# Reading a minibinder's interface with a Clostridium CBS domain protein

Our target is a CBS domain-containing protein from Clostridium.

Target sequence: MLCDIMNTHVIVLNPKDSIKKALNLMNENNINGAPVADEEGNLIGMIVKADIYRFLMEEGHYDTCPVEWVMTKEVFTASEEEDVISIAKKILDKDIIAMPIVDSSKKLLGIVSVEDILKSLIYKLK

Starting binder sequence: SRRRRNLANTARGLYKEIAAFSGGRLERYSAGEAAFKWLSKQYGDDKELVEALFEILSKVFEAAFELSGKDVLTEDEYAKYYVEYFMSQ

Here is the predicted structure of the unmutated complex.
Amino acid sequence: MLCDIMNTHVIVLNPKDSIKKALNLMNENNINGAPVADEEGNLIGMIVKADIYRFLMEEGHYDTCPVEWVMTKEVFTASEEEDVISIAKKILDKDIIAMPIVDSSKKLLGIVSVEDILKSLIYKLK
Amino acid sequence: SRRRRNLANTARGLYKEIAAFSGGRLERYSAGEAAFKWLSKQYGDDKELVEALFEILSKVFEAAFELSGKDVLTEDEYAKYYVEYFMSQ
């Protein structure tokens, strides 16, 4: 179930990547946010364009600054064992559009988004 | 882009399925009922799933109507505003 709707082809950033690199990757891939993981693949944050733009509007903040200065570190996640209902409720309760899926070691396995859930309503029966 | 194309295709698929339960058009004040009927036909044995999916669809419908400023959408218009909503997230 979850593995059928989870997107495992995810653009993932390193906490030391520059904000400039993050914006370029987001623009090139037509996305507005991305997970941040360490070198071992452990999820450590989420970053979105809106937070980057807000950060850059403040004096002394530059696009050479690292992603880890801007990212949200308290990320709402789900485990790979959770069902679609649990994930949908979390998405609604937290007013978010995407939920990173992690294993018991907090390694990033993929992302489930509102758009993935909606897509599955049309294409899962093929 | 591939993401935009996928979003638009999903939107068109959803429009076609749901509008069939409301006379062939997506209308602001009946879209929720049409969506609930469609979801109930697909997943009616699982009431919690139907309710969760209905809440998600309702949020996206309302966003599309708000972005458009219209109370009735064509399939092309819904696809446009559906894509705009998800690209702005």

Every structure and outcome here was computed, so the verdicts reflect predictions rather than measured affinities.

## Around the target's Asn30 and Ile85

We began with R3F and E48F together, and the variant was predicted to perform worse than the starting binder, our initial working design. Binder Arg3 had hydrogen-bonded to the target's Asn30 backbone and paired with its Glu115; phenylalanine merely rested against Asn30. Binder position 48 touched target Ile85 either way. Losing the polar links may have hurt, but we could not separate the two changes.

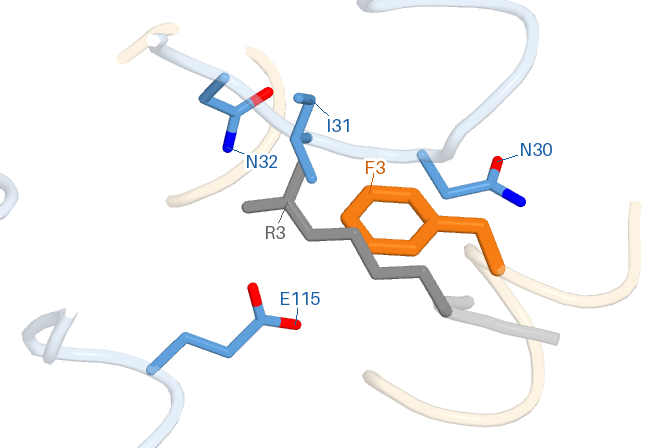
R3F, with the old side chain gray, the new one orange, and target Asn30, Ile31, Asn32 and Glu115 blue. Throughout, dashed lines are the polar contacts of just the one model drawn; a bond that most other predictions lack is treated as absent in the text.

Between the working design and the M87I variant, neither emerged as the better predicted binder. Isoleucine lost methionine's contact with target Asn30 but kept the hydrogen bond to target Asn32, which came from the binder's backbone. Met87 stayed, since ties were not carried forward.

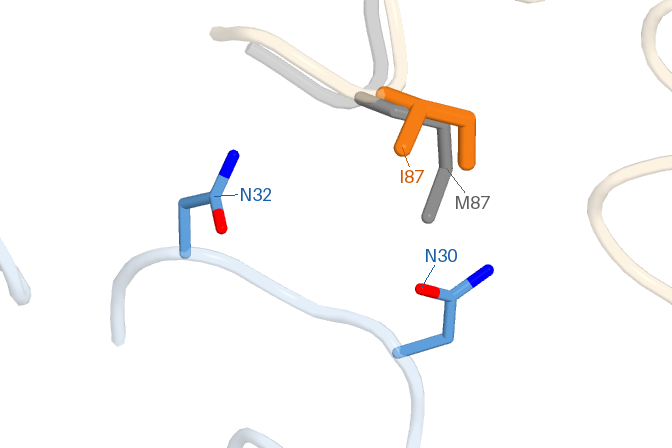
M87I beside target Asn30 and Asn32.

## The hydrophobic face and its rim

Next came L53E, which made the binder worse in the prediction. Both leucine and glutamate lay against target Leu121, so the likely cost was holding a charge on a greasy surface. Farther away, the binder's hydrogen bonds to target Tyr123 and Lys124 disappeared.

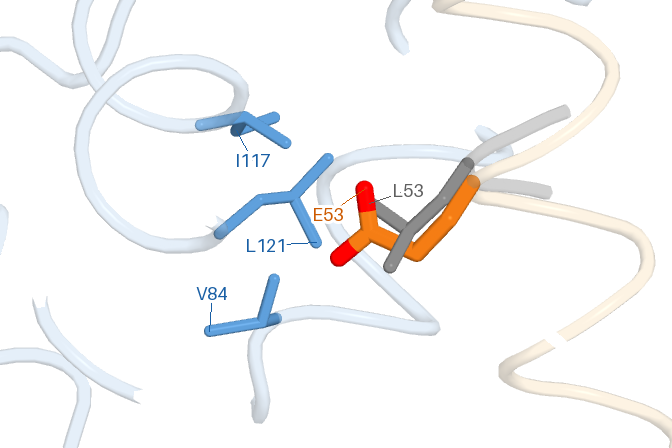
L53E with target Val84, Ile117 and Leu121.

Grafting Q89R onto the working design left its modelled grip about the same. Arginine leaned on target Ile97 as glutamine had, and its charge found no steady partner.

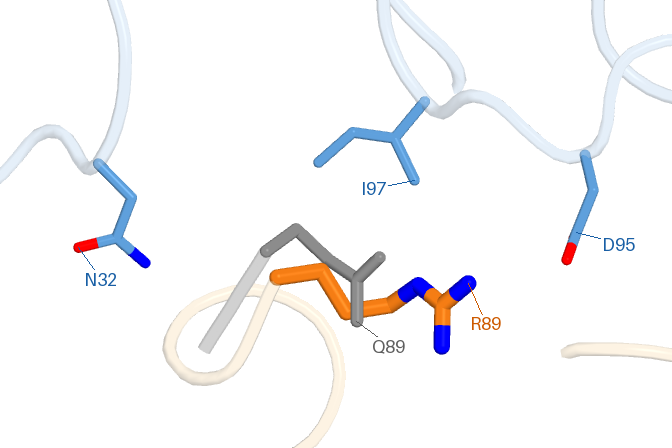
Q89R near target Asn32, Asp95 and Ile97.

The L49F form was expected to hold about as tightly as the working design. Leucine had touched target Ile85, and the larger ring reached target Val84 too. Notice that covering more hydrophobic surface brought no clear benefit.

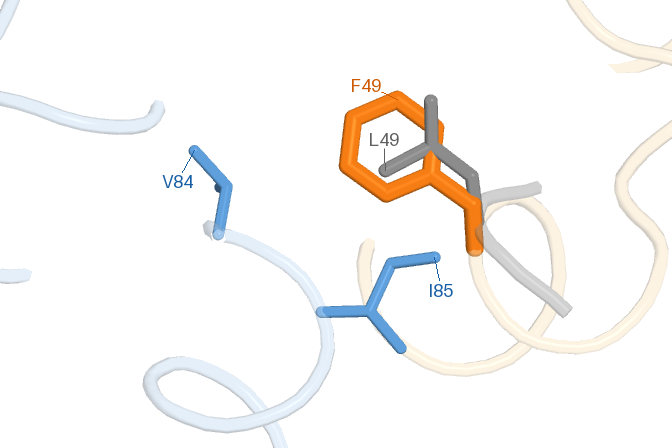
L49F beside target Val84 and Ile85.

The W38F variant performed on par with the working design in the calculation. Tryptophan had covered target Leu121 and Ile122, whereas phenylalanine met target Leu125. Binder Leu39 picked up Leu121, perhaps compensating.

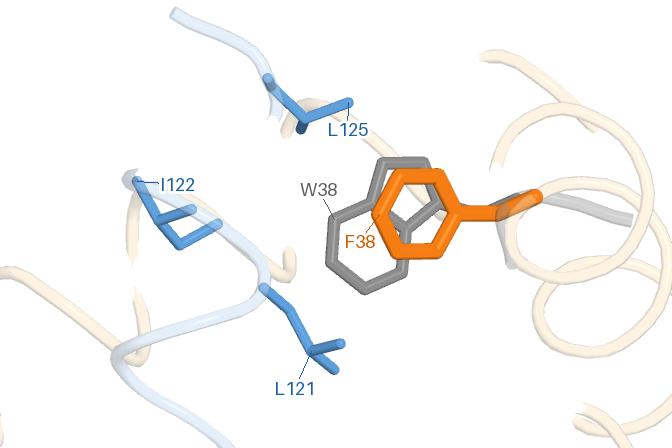
W38F with target Leu121, Ile122 and Leu125.

What about a charge reversal, K59E? Neither it nor the working design had the predicted edge. The lysine's salt bridge to target Asp95 vanished, and glutamate made no lasting contact. Either that bridge mattered little, or a new one between binder Glu48 and target Lys89 offset it.

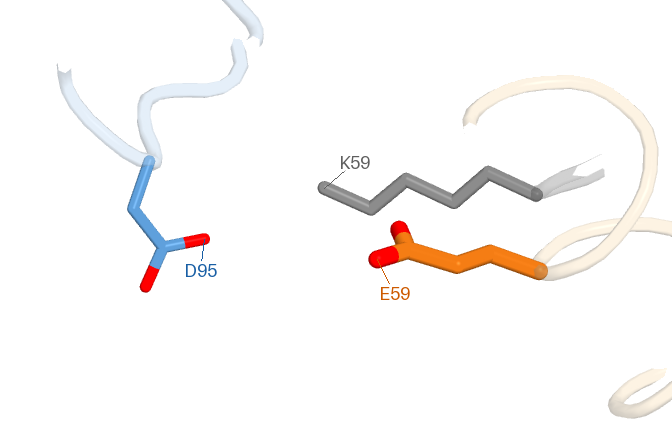
K59E and target Asp95.

## A loop outside the contact surface

Y29K improved predicted binding, and this variant became the working design. Neither tyrosine nor lysine steadily touched the target, and elsewhere binder Thr10 lost contact with target Leu118. The contacts did not explain the gain.

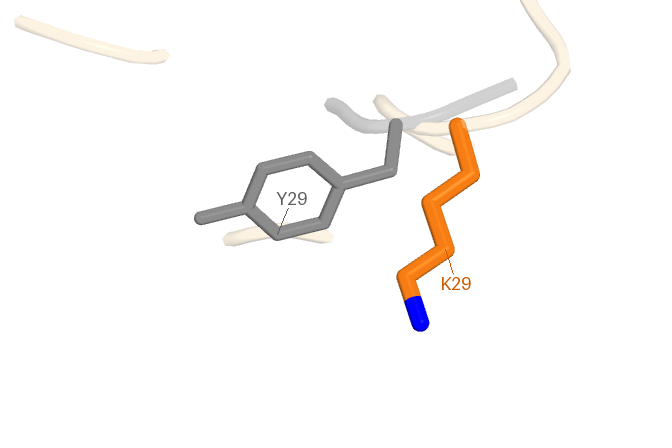
Y29K, with no target residue near enough to draw.

## Along the target's Leu118 and Leu121

Adding L14V and I56W to that working design greatly loosened its predicted grip. At binder position 14, the shorter valine kept target Ile122 but let go of Leu121. At position 56, tryptophan kept target Leu92 and Leu118 but lost Ala88. Binder Arg3 also lost its salt bridge. Shrinking one central side chain while enlarging another plausibly spoiled the fit, though neither change was tested alone.

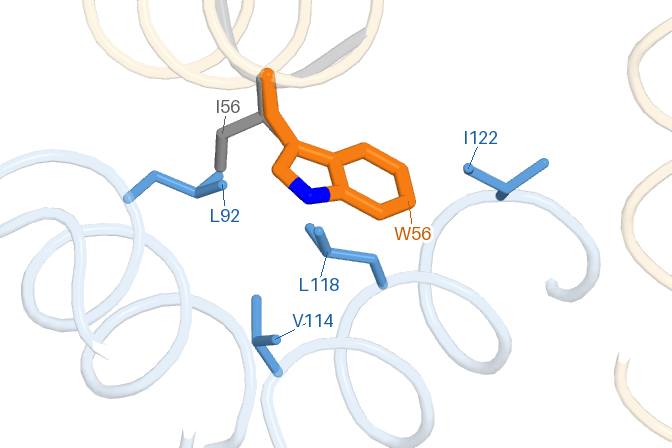
I56W with target Leu92, Val114, Leu118 and Ile122, the old binder overlaid on the new pose.

The T10M form was computed to grip less tightly than the working design. Methionine retained threonine's contact with target Lys119 and added Leu118, while binder Trp38 lost target Ile122 and gained Leu125. The longer side chain may have disturbed nearby packing.

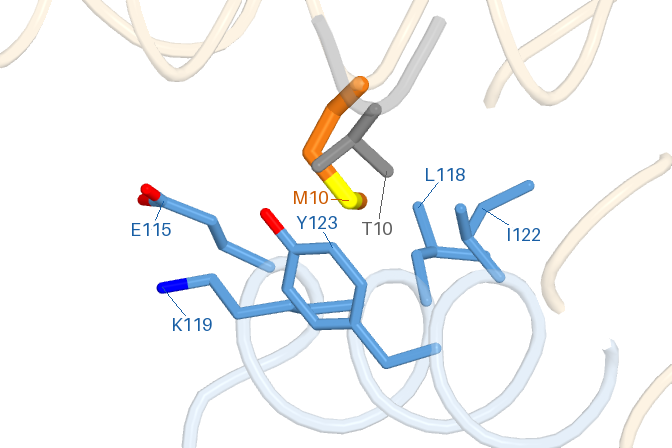
T10M among target Glu115, Leu118, Lys119, Ile122 and Tyr123.

The Q42K variant was predicted to outperform the working design, and replaced it. Glutamine had made no stable contact; lysine lay along target Leu121 and hydrogen-bonded to its backbone. Binder Val60 also reached target Leu118. Think of lysine as a hydrocarbon stalk with an amine tip: it probably suited a spot offering both a leucine and a backbone carbonyl.

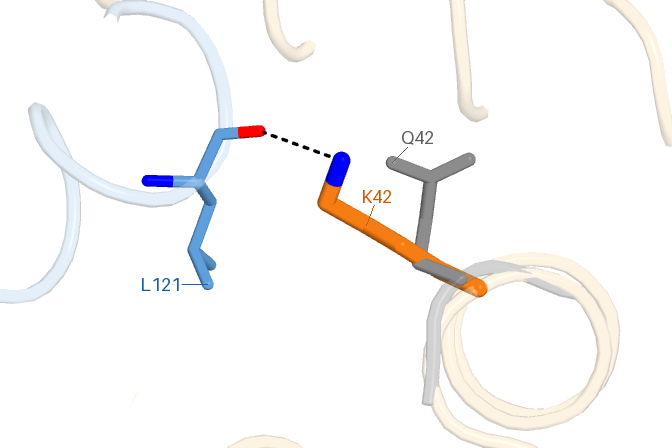
Q42K beside target Leu121.

## The edges at target Ile97 and Leu125

With Q89N, the prediction favored neither the variant nor the working design. Glutamine had rested on target Ile97, while the shorter asparagine only grazed it and target Asn32. Again, the binder's terminal residue appeared tolerant.

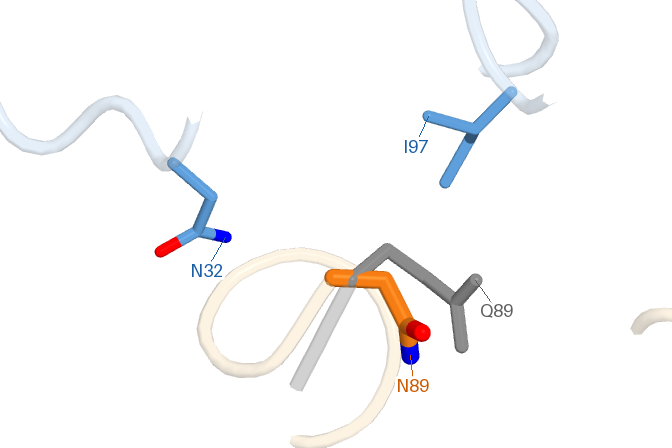
Q89N near target Asn32 and Ile97.

K42Y weakened modelled binding relative to the working design. Tyrosine settled against target Leu125, giving up both of lysine's interactions with target Leu121, and binder Leu14 lost Leu121 as well. That supported our reading of why lysine had helped, and Lys42 stayed.

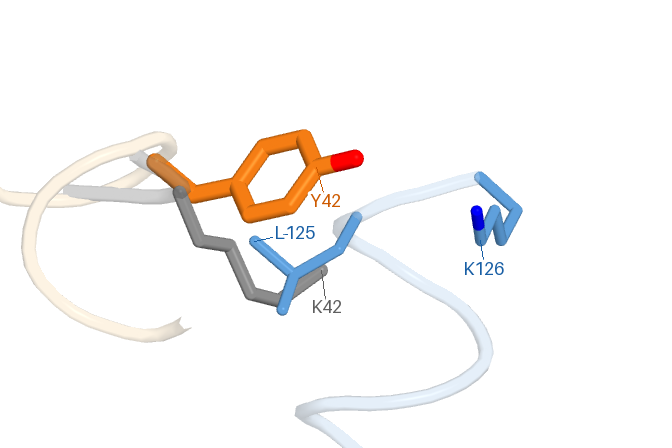
K42Y with target Leu125 and Lys126, the old binder overlaid on the new pose.

## The patch around target Ala88

Introducing D46N and A52V together tightened the predicted grip, and both entered the working design. Binder position 46 only brushed target Ile85, before and after. Binder Ala52 had scarcely reached target Ala88 and Leu92, whereas valine nestled against the target's Ala88 and Lys89. Filling a small gap was a plausible explanation, but removing the charge at position 46 could also have contributed.

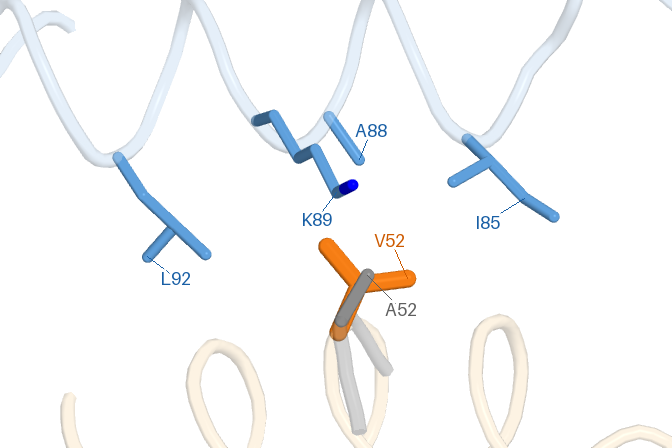
A52V among target Ile85, Ala88, Lys89 and Leu92.

The form carrying L14I and V52W was predicted to hold far less tightly than this working design. Isoleucine kept target Ile122 but lost Leu121. Tryptophan kept target Ala88 and traded Lys89 for Val84 and Ile117, while binder Glu48 lost its salt bridge to Lys89. Excess bulk at 52, altered branching at 14, or both may have been responsible.

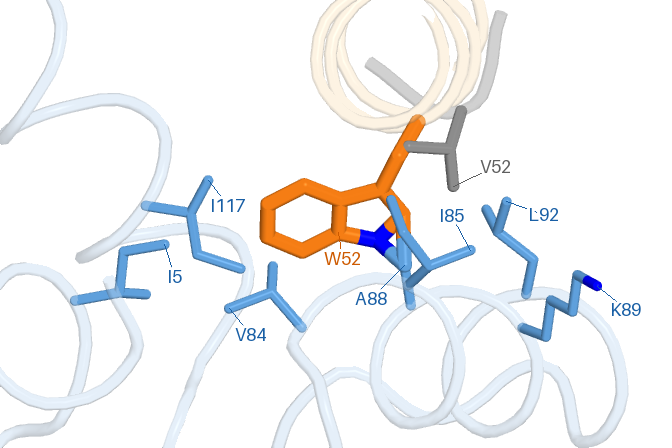
V52W with nearby target residues, including Val84, Ala88, Lys89 and Ile117.

## Where the binder's first helix meets the target

The variant with T10I and Y82T performed about level with the working design in the prediction. Isoleucine kept threonine's contact with target Lys119 and added Leu118, just as binder position 82 lost its hold on that leucine. Binder Leu14 also gained Leu118, while binder Ile56 lost it. These shifts may have cancelled out, and neither change was kept.

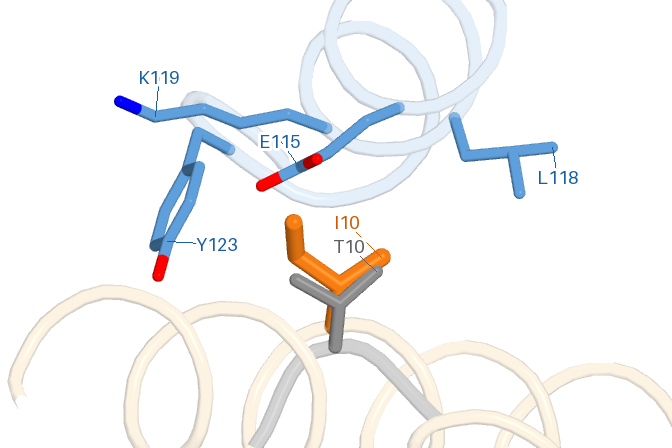
T10I with target Glu115, Leu118, Lys119 and Tyr123.

Of the working design and the L14W variant, the better predicted binder was the working design. Tryptophan preserved leucine's contacts with target Leu121 and Ile122, and it also touched target Leu118 and hydrogen-bonded to its backbone. But consider the neighbors: binder Trp38 lost Leu121 and Ile122, and binder Lys42 no longer lay along Leu121. The large ring apparently crowded them out.

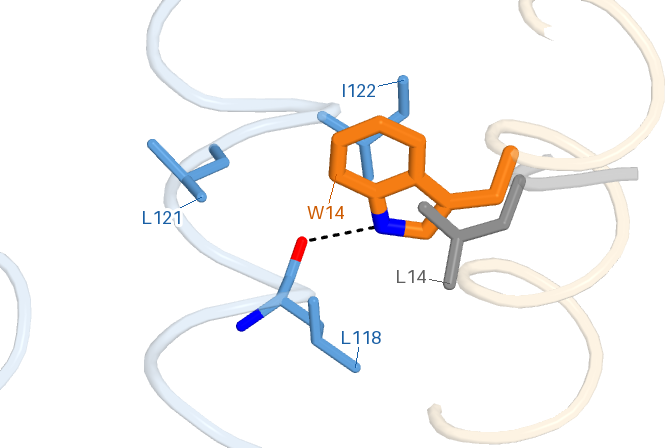
L14W beside target Leu118, Leu121 and Ile122.

## The interface as a whole

The best design of the series carried Y29K, Q42K, D46N and A52V. Its predicted binding was far better than the starting binder's, and its interface was modelled with confidence.

Final binder sequence: SRRRRNLANTARGLYKEIAAFSGGRLERKSAGEAAFKWLSKKYGDNKELVEVLFEILSKVFEAAFELSGKDVLTEDEYAKYYVEYFMSQ

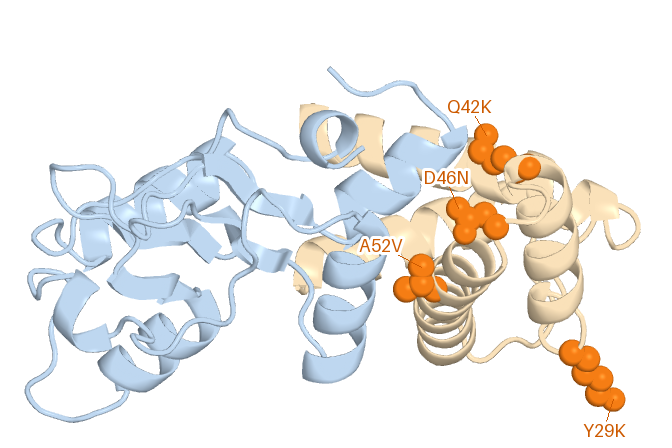
The final complex, with the target pale blue, the binder pale orange, and side chains that differ from the start as orange spheres.

So what did this target want? The predictions favored a fitted hydrophobic surface over its Leu118, Leu121 and Ile122, supplied by binder Leu14, Trp38, Leu53, Ile56, Leu57 and Phe86. They preferred leucine to tryptophan at binder position 14, and lysine to glutamine or tyrosine at 42, where it offered both packing and a hydrogen bond. Compact Val52 against target Ala88 was favored in company with binder Asn46, and binder Lys29 helped for no visible reason. Around the edge, binder Arg3 and Glu48 paired with target Glu115 and Lys89, while binder positions 49, 59, 87 and 89 tolerated the substitutions tried, and 38 accepted a smaller aromatic ring.

The predictions argued against a negative charge at binder position 53, methionine at 10, and replacing Arg3 and Glu48 together with phenylalanine. Most strongly, they disfavored pairing a beta-branched residue at 14 with tryptophan at 52 or 56. Overall, they favored side chains sized to reach the target while leaving their neighbors' contacts intact.